Q: The starting design is an antibody Fv against a FaeA/PapI family transcriptional regulator from Aeromonas.

Target: MTTHQRTLQTERDILVFLTTRPGPATTADVSDAFNISLYKARYHLRQLVLAGVVQELSHGRGSATYWQCCCHN

Starting design: VH: EVQLVQSGAEVKKPGESLRISCKGSGYTSTNGLVEWVRQMPGKGLEWMGDILPGDSYTNYSPSFQGHVTISADKSISTAYLQWSSLKASDTAMYYCARLEATGGKLYAYWGQGTLVTVSS VL: DIVMTQTPLSLPVTPGEPASISCKSSQSLSYSNNNSNSLTWYLQKPGQSPQLLIYWASNRASGVPDRFSGSGSGTDFTLKISRVEAEDVGVYYCQNRSFGRLTFGQGTKLEIK

Structure prediction before any mutation:
Amino acid sequence: MTTHQRTLQTERDILVFLTTRPGPATTADVSDAFNISLYKARYHLRQLVLAGVVQELSHGRGSATYWQCCCHN
Amino acid sequence: EVQLVQSGAEVKKPGESLRISCKGSGYTSTNGLVEWVRQMPGKGLEWMGDILPGDSYTNYSPSFQGHVTISADKSISTAYLQWSSLKASDTAMYYCARLEATGGKLYAYWGQGTLVTVSS
Amino acid sequence: DIVMTQTPLSLPVTPGEPASISCKSSQSLSYSNNNSNSLTWYLQKPGQSPQLLIYWASNRASGVPDRFSGSGSGTDFTLKISRVEAEDVGVYYCQNRSFGRLTFGQGTKLEIK
Repeated sequence: MTTHQRTLQTERDILVFLTTRPGPATTADVSDAFNISLYKARYHLRQLVLAGVVQELSHGRGSATYWQCCCHN
Repeated sequence: EVQLVQSGAEVKKPGESLRISCKGSGYTSTNGLVEWVRQMPGKGLEWMGDILPGDSYTNYSPSFQGHVTISADKSISTAYLQWSSLKASDTAMYYCARLEATGGKLYAYWGQGTLVTVSS
Repeated sequence: DIVMTQTPLSLPVTPGEPASISCKSSQSLSYSNNNSNSLTWYLQKPGQSPQLLIYWASNRASGVPDRFSGSGSGTDFTLKISRVEAEDVGVYYCQNRSFGRLTFGQGTKLEIK
């Protein structure tokens, strides 16, 4: 499996992770679950937002950013 | 209003270095990705890569990995595309773009393009 | 990498007639069975930057006339223009936005014949 194939699989797996959770996840939750940097986690989450399958839940100053799946199955 | 304004046209020789810029005007979100797209003369659009400026996290197309450097300076809302050694095959129009998802809709903002001509 | 294949590459059309452009991806663009596909369509008019027409396979961008429609899912996508007008001349590109590999199709040049 090439590095590109692994990257594509990670982004799909992040969406599955968000879909199966009881509630929203933080960027740190994703970073920890996949053993990737906060920066790489945020990059994938941003791509998922632009893909229309994740929404960002930002809550003002100093709050952690939360992420959740837009899909319901 | 969000606008992307790119640096002016460049005429260069093979082997020279170059950095072109893409400046966002208006408030730029730290969550916004900026893409770079090449269009060779008479050819189609090619995605080169993108950057999340707040984190300086960059993702490259395999075709461009190692050939260009994408960077950003978030303090001046500017992304950069850079070559350490230009080739004649780098002659092209280069666009930056930023997409935003808000209110259940997608919006796209494109720079005006920067023409880079590389010839002997 | 995800390859986007457009057909036709050249599309001469009589004004007032319909047009249809196909875009096929080498892999499914769906993240899951019941999610929308992150496929965009752009028009690049002569001498201009690209402009967004369709996002998430079927959503028209702001200001885009309703004669433009997008459809499809998985690997097969279609852009339709119900009645071509002179202002529709240019090159149409599909772009994948799923999985962080933002590849374009080759483009379809629409011309009035």

How does it sit?

A: Every structure and outcome here is a computational prediction, not a measurement. Numbering is sequential along each chain, and residues without a heavy-chain or light-chain label are the target's.

The heavy chain covers the helix from Tyr39 to Leu50, with CDR-H2 gathered around Tyr43 and CDR-H3 against Leu50. The light chain meets Leu8, Glu11, Arg12 and Leu15 on another helix, and also reaches Ala51 through Val53.

Q: What happens with heavy-chain Tyr57Ile/light-chain Tyr31Phe?

A: Heavy-chain Tyr57 rests against Tyr39, Lys40 and Tyr43. Light-chain Tyr31 hydrogen-bonds to Glu11 and nestles among Leu15, Leu48, Ala51 and Val53. The mutant is predicted to be severely damaging. No reliable pose emerges, so the lost ring, the lost hydroxyl or both could be responsible.

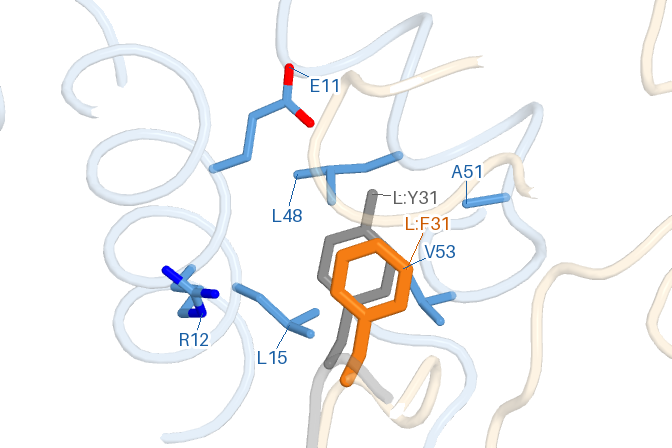
Light-chain Tyr31Phe, with the old side chain gray, the new one orange, and target residues including Glu11 and Leu15 blue. The close-ups each come from a single predicted structure, whose polar contacts are dashed; a bond that most other predictions lack is treated as absent in the text.

Q: And light-chain Ser28Asp/Ser98Asn?

A: These serines only graze Arg12 and Glu11, respectively. The pair is predicted to be tolerated, with no real gain, and is not kept. Neither replacement holds a steady contact, which may explain the indifference, though light-chain Asn34 now meets Cys71.

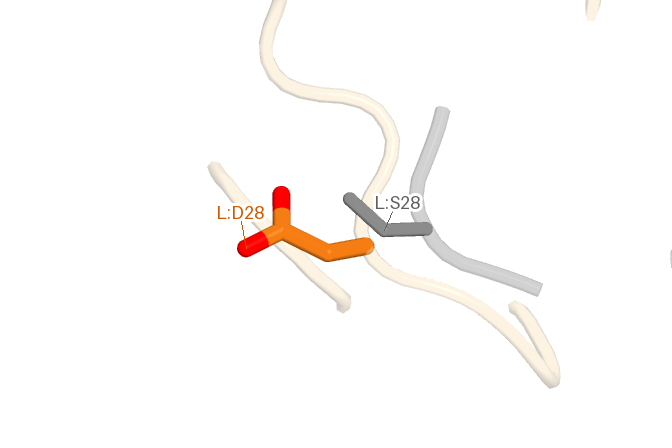
Light-chain Ser28Asp, with no target residue near enough to draw.

Q: What about heavy-chain Asp50Lys/light-chain Tyr31Trp?

A: The aspartate hydrogen-bonds to Tyr43 and Gln47, and the tyrosine occupies the patch around Leu48. This mutant is far inferior by the score and cannot be placed confidently. Lysine cannot accept hydrogen bonds as aspartate does, and tryptophan may fit the patch poorly.

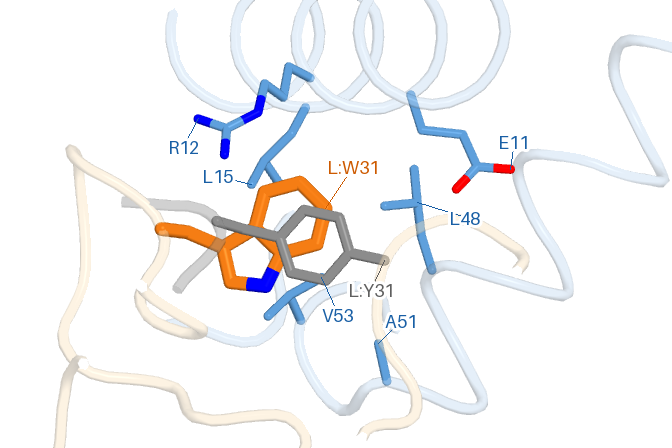
Light-chain Tyr31Trp beside target Glu11, Leu15 and Leu48.

Q: How does light-chain Gln27His/Gly100Ser fare?

A: The glutamine brushes Leu8, and the glycine's backbone bonds to Glu11. The mutant is predicted to bind more tightly and becomes the current lead. The new serine keeps that bond, adds a side-chain bond to Glu11 and touches Tyr43 and Gln47, while light-chain Ser38 gains a bond to Ala51's backbone. The histidine has no lasting contact, so serine is the likelier contributor, though the swaps are not separated.

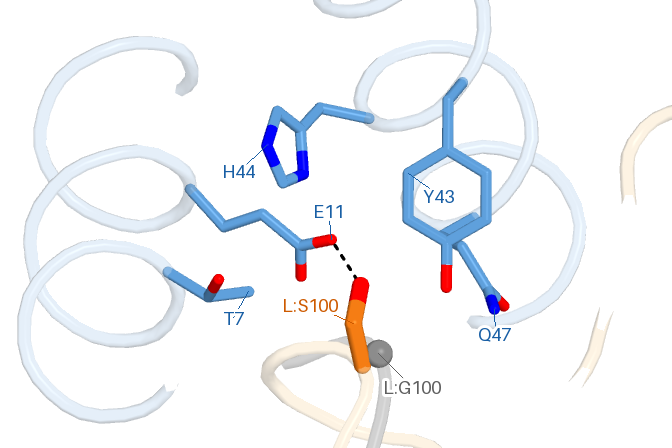
Light-chain Gly100Ser with target Glu11, Tyr43 and Gln47.

Q: From there, what does light-chain Trp56Tyr/Ser100Val do?

A: The tryptophan bonds to Leu50's backbone and lies against Ala51 and Gly52; the serine holds Glu11. The pair is predicted to be harmful. Tyrosine reproduces the tryptophan's contacts, but valine touches only Thr7, and light-chain Tyr31 and Phe99 lose their Glu11 bonds too. Removing the hydroxyl probably unsettles this polar cluster.

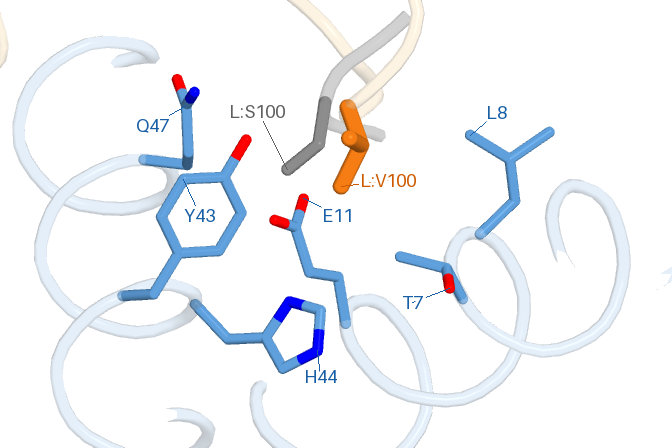
Light-chain Ser100Val near target Thr7, Glu11 and Tyr43.

Q: And light-chain Ser36Thr/Leu102Ser?

A: The serine skims Gly52 and Val53, and the leucine skims Gln47. The mutant is inferior by the score. Threonine settles against Val53 and light-chain Arg97 bonds to Gln47, but light-chain Tyr31 and Ser38 lose their hydrogen bonds. These peripheral positions may help align their neighbours.

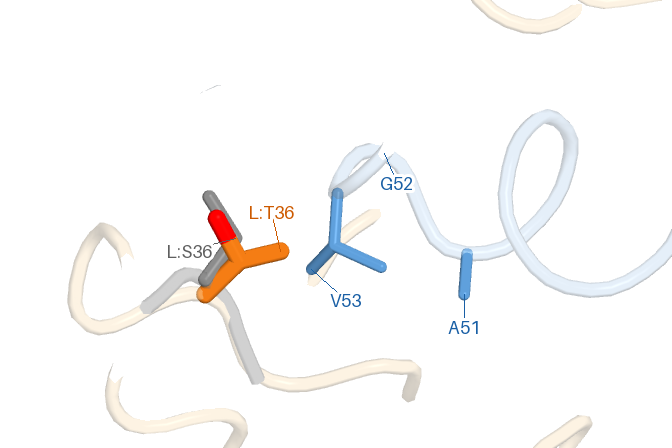
Light-chain Ser36Thr beside target Ala51, Gly52 and Val53.

Q: What of heavy-chain Asp55Phe/light-chain Ser100Gly?

A: The aspartate touches Tyr39 and forms a salt bridge with Arg42; the serine bonds to Glu11. The mutant is predicted to bind far more weakly, with no dependable pose. Giving up a charge pair and a hydroxyl together plausibly loosens the hold on both helices.

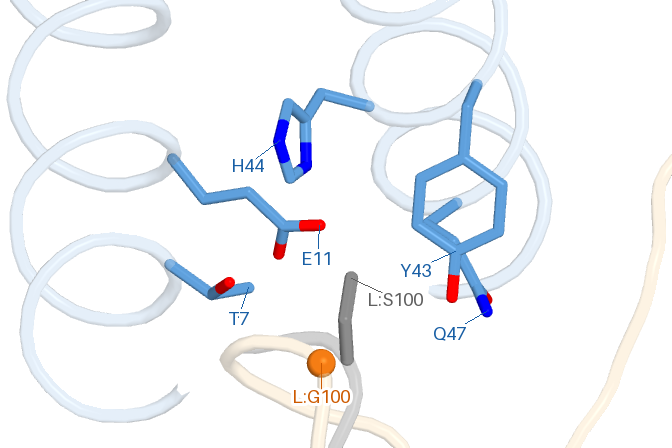
Light-chain Ser100Gly, overlaid on the earlier design's pose, with target Glu11, Tyr43 and Gln47.

Q: How about heavy-chain Asp55Tyr/light-chain Phe99Tyr?

A: The aspartate pairs with Arg42, while the phenylalanine leans on Leu8 and Arg12 and bonds to Glu11 through its backbone. The pair is predicted to be very harmful. The antibody sits differently, with heavy-chain Tyr55 against Gly52 and Val53 and light-chain Tyr99 just reaching Asp13. Both mutants lacking the aspartate suggest that its salt bridge helps set the orientation.

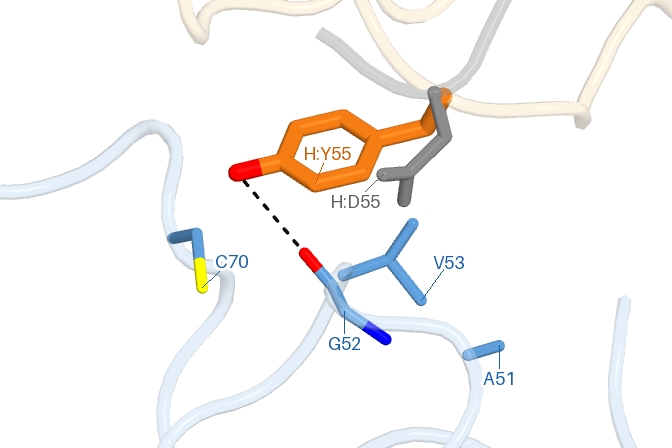
Heavy-chain Asp55Tyr near target Gly52 and Val53, with the old binder overlaid on the mutant's pose.

Q: What comes of heavy-chain Leu99Val/light-chain Ser100Asn?

A: The leucine presses on Leu50, and the serine bonds to Glu11. Binding is predicted to be weaker. The shorter valine scarcely reaches Leu50, and asparagine touches Glu11 and Tyr43 without hydrogen-bonding. Polarity alone seems insufficient there; serine's small size may matter too.

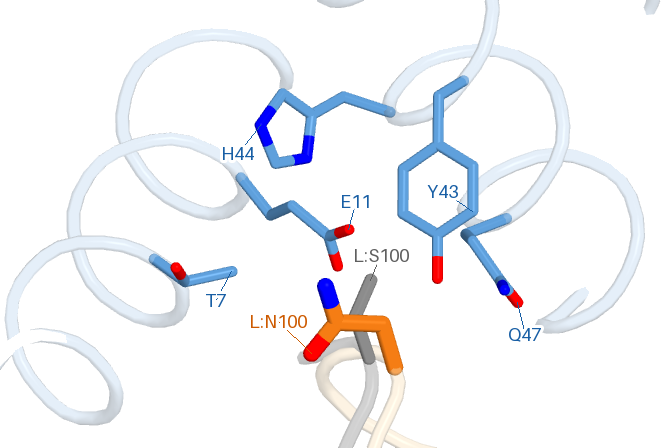
Light-chain Ser100Asn among target Glu11, Tyr43 and His44.

Q: And heavy-chain Asn59Arg/light-chain Ser98Pro?

A: The asparagine bonds to Tyr43; this serine has no stable contact. The pair is predicted to be damaging. Arginine keeps the bond and reaches His4 and Thr7, and proline meets Ala51, but light-chain Tyr31 loses its Glu11 bond and its contact with Leu48 and Ala51. The added contacts apparently do not repay that disturbance.

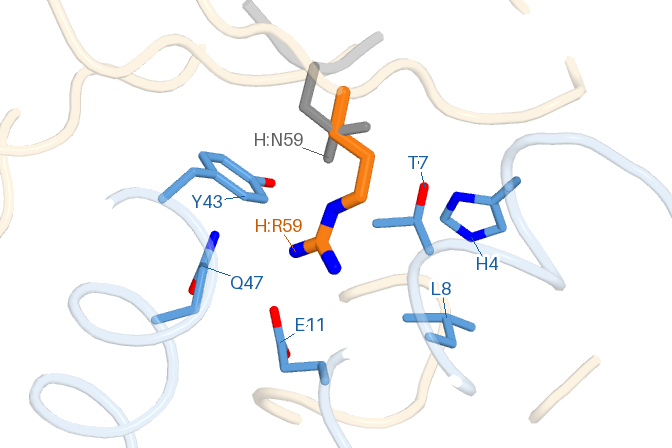
Heavy-chain Asn59Arg with target His4, Thr7 and Tyr43.

Q: What does heavy-chain Asn59Asp/light-chain Phe99Ile do?

A: The asparagine holds Tyr43, and the phenylalanine covers Leu8 and Arg12. By the score, the mutant is far inferior. Aspartate retains the Tyr43 contacts, but isoleucine makes only glancing ones. The pose shifts, and heavy-chain Leu99 and Leu106 leave Leu50. The flat ring may be a brace that a branched side chain cannot replace.

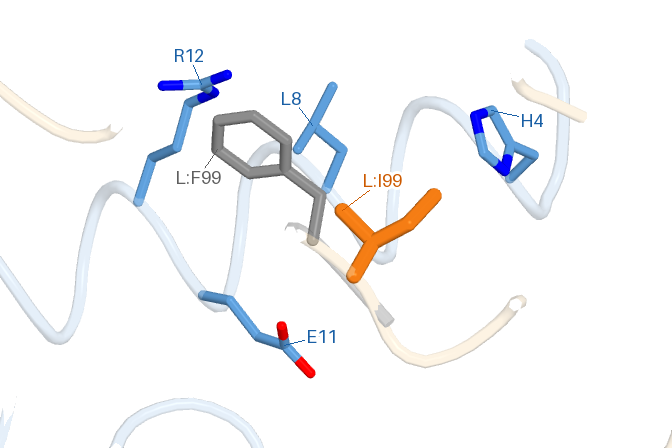
Light-chain Phe99Ile beside target His4, Leu8, Glu11 and Arg12.

Q: How does light-chain Asn35Lys/Ser36Thr compare?

A: The asparagine has no consistent partner, and the serine lightly touches Gly52 and Val53. The pair is predicted to be highly damaging. The antibody adopts another pose, with lysine unengaged and threonine grazing Phe17. The old contacts do not explain so large an effect.

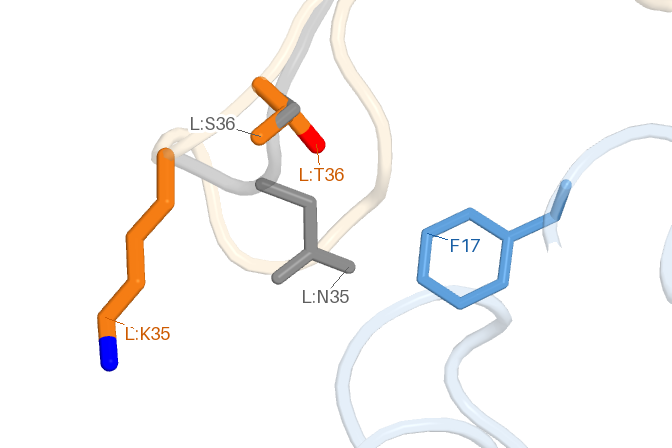
Light-chain Asn35Lys/Ser36Thr near target Phe17, with the old binder overlaid on the mutant's pose.

Q: What about light-chain Tyr31Val/Asn35Ser?

A: The tyrosine spans Glu11, Leu15, Leu48, Ala51 and Val53, whereas the asparagine holds nothing steadily. The mutant is predicted to bind much more weakly, and its placement is uncertain. Valine is hydrophobic but probably too short to bridge the two helices.

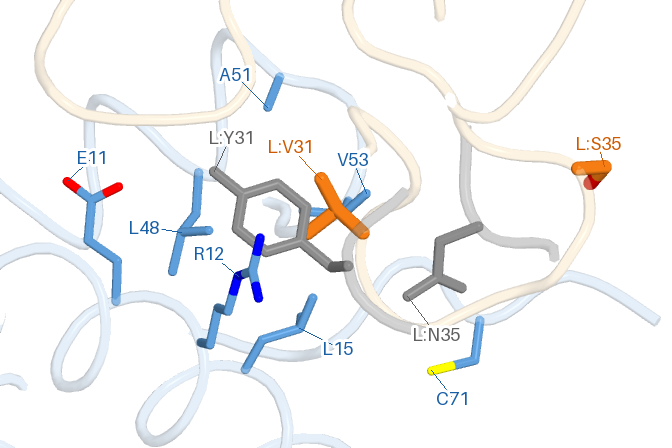
Light-chain Tyr31Val/Asn35Ser with target Leu15, Leu48, Val53 and Cys71.

Q: And light-chain Tyr31Leu/Ser38Ala?

A: The tyrosine fills that same patch, and the serine bonds to Ala51's backbone. This mutant is far inferior by the score, without a trustworthy pose. Alanine cannot make the serine's bond, and hydrophobicity alone seems a poor substitute for tyrosine's shape and polar tip.

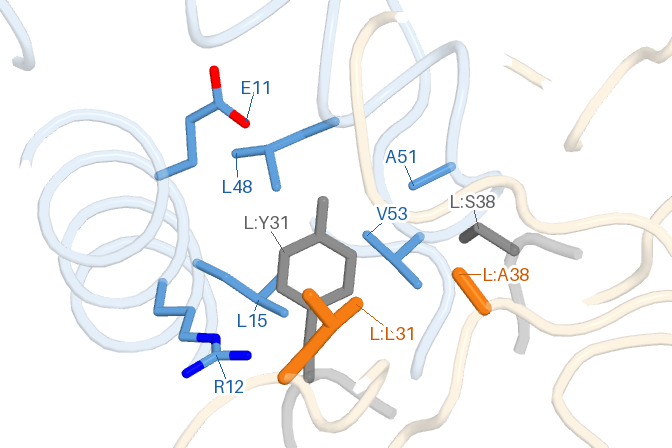
Light-chain Tyr31Leu/Ser38Ala near target Leu15, Leu48 and Ala51.

Q: What happens with heavy-chain Leu33Phe/light-chain Ser30Val?

A: The leucine lies against Tyr43, Gln47 and Leu50; the serine brushes Arg12. The pair is predicted to be severely harmful. No clear pose is available to explain why, though a bulkier ring could crowd the helix.

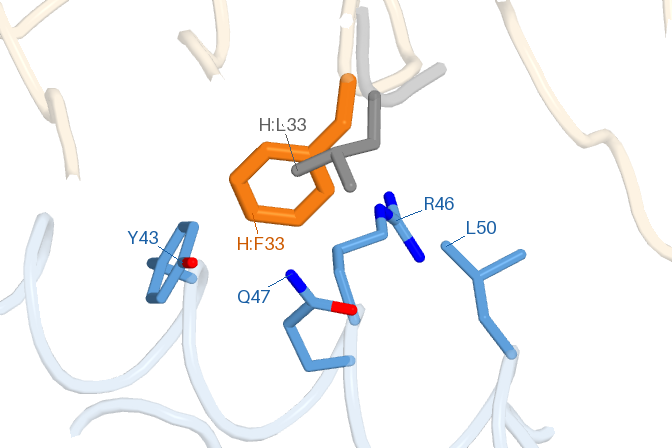
Heavy-chain Leu33Phe, overlaid on the earlier design's pose, with target Tyr43, Gln47 and Leu50.

Q: How about heavy-chain Leu99Ile/light-chain Arg101Asn?

A: The leucine contacts Leu50, and the arginine contacts His4. Binding is predicted to be far weaker. Isoleucine still meets Leu50, but asparagine hardly reaches His4. Heavy-chain Asp50 loses its Gln47 bond, and light-chain Tyr31 and Phe99 lose theirs to Glu11, suggesting a disturbance that spreads across the interface.

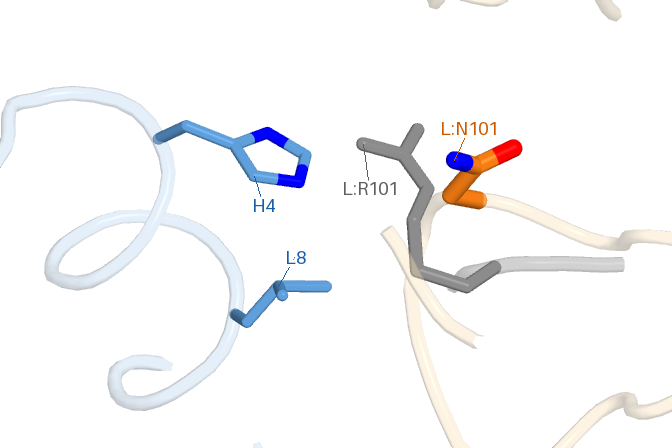
Light-chain Arg101Asn beside target His4 and Leu8.

Q: And heavy-chain Tyr107Phe/light-chain Ser30Leu?

A: The tyrosine has no persistent contact, and the serine only grazes Arg12. The mutant is superior by the score and becomes the current lead. Phenylalanine stays unengaged, while the backbones of light-chain Leu30 and Ser28 bond to Arg12. Light-chain Asn33 gains contact with Leu15 and a bond to Val53's backbone, although light-chain Tyr31 loses its Glu11 bond and light-chain Ser38 leaves Ala51. CDR-L1 may be seated better, but neither swap can be credited alone.

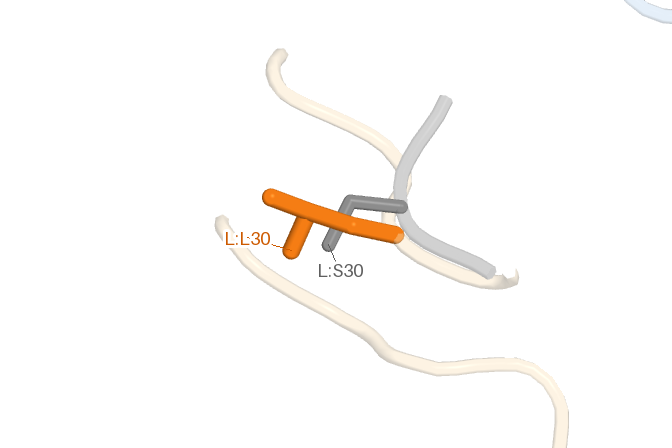
Light-chain Ser30Leu, with no target residue close enough to show.

Q: What does light-chain Tyr31Asp/Asn33Arg do?

A: The tyrosine now touches Arg12, Leu15, Leu48, Ala51 and Val53. The asparagine contacts Leu15 and Cys71 and bonds to the backbones of Val53, Cys70 and His72. The pair is predicted to be very damaging, and no convincing pose forms. Charged side chains probably suit neither the largely hydrophobic patch nor the close fit against the backbone.

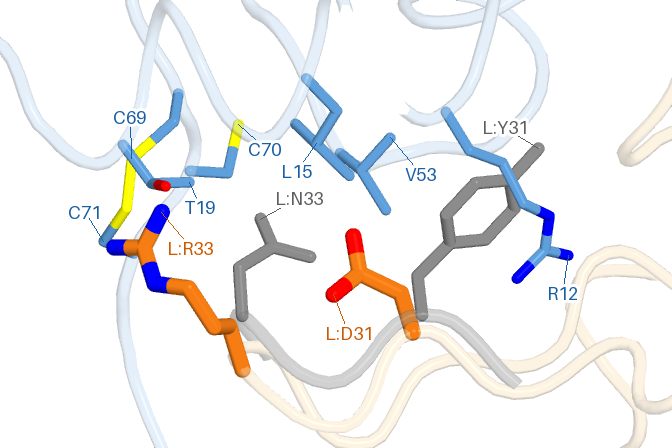
Light-chain Tyr31Asp/Asn33Arg, overlaid on the earlier design's pose, with target Arg12, Leu15, Val53 and Cys70.

Q: Which design is best overall?

A: The one carrying heavy-chain Tyr107Phe and light-chain Gln27His/Ser30Leu/Gly100Ser. It is far superior to the start by the score, and its interface is predicted with confidence.

Final design: VH: EVQLVQSGAEVKKPGESLRISCKGSGYTSTNGLVEWVRQMPGKGLEWMGDILPGDSYTNYSPSFQGHVTISADKSISTAYLQWSSLKASDTAMYYCARLEATGGKLFAYWGQGTLVTVSS VL: DIVMTQTPLSLPVTPGEPASISCKSSHSLLYSNNNSNSLTWYLQKPGQSPQLLIYWASNRASGVPDRFSGSGSGTDFTLKISRVEAEDVGVYYCQNRSFSRLTFGQGTKLEIK

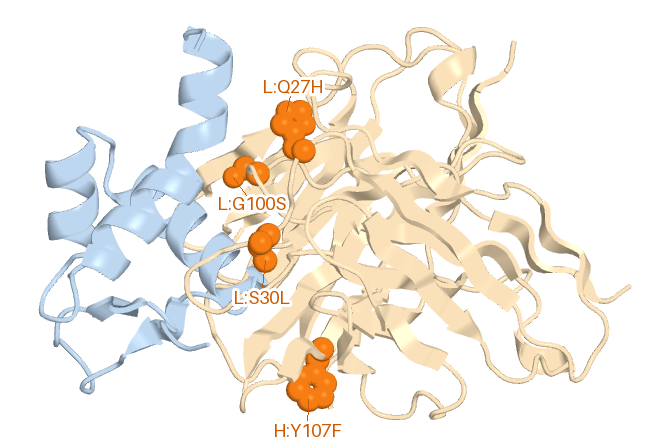
The whole final complex, with the target pale blue, the binder pale orange and side chains that differ from the start as orange spheres.

Q: So what does this target want from a binder?

A: Because the swaps come in pairs, lessons about single positions are inferences. On the heavy chain, the predictions favor polar partners for the target's Tyr43, Gln47 and Arg42, supplied by heavy-chain Asp50, Asn59 and Asp55. Heavy-chain Leu33, Leu52 and Tyr57 pack along that helix, and heavy-chain Leu99 and Leu106 cover the target's Leu50.

They also favor light-chain Tyr31 in the hydrophobic patch between the helices, light-chain Phe99 against the target's Leu8 and Arg12, and a small hydroxyl at light-chain position 100 for Glu11. The CDR-L1 backbone engages Arg12, while light-chain Asn33, Asn34 and Trp56 hydrogen-bond to the target's backbone.

The predictions argue against replacing light-chain Tyr31 or Phe99 even with similar residues, removing the salt bridge to Arg42, or putting valine or asparagine at light-chain position 100. They also favor caution at lightly engaged positions, such as light-chain Ser36 and Arg101, where swaps accompany lost hydrogen bonds elsewhere.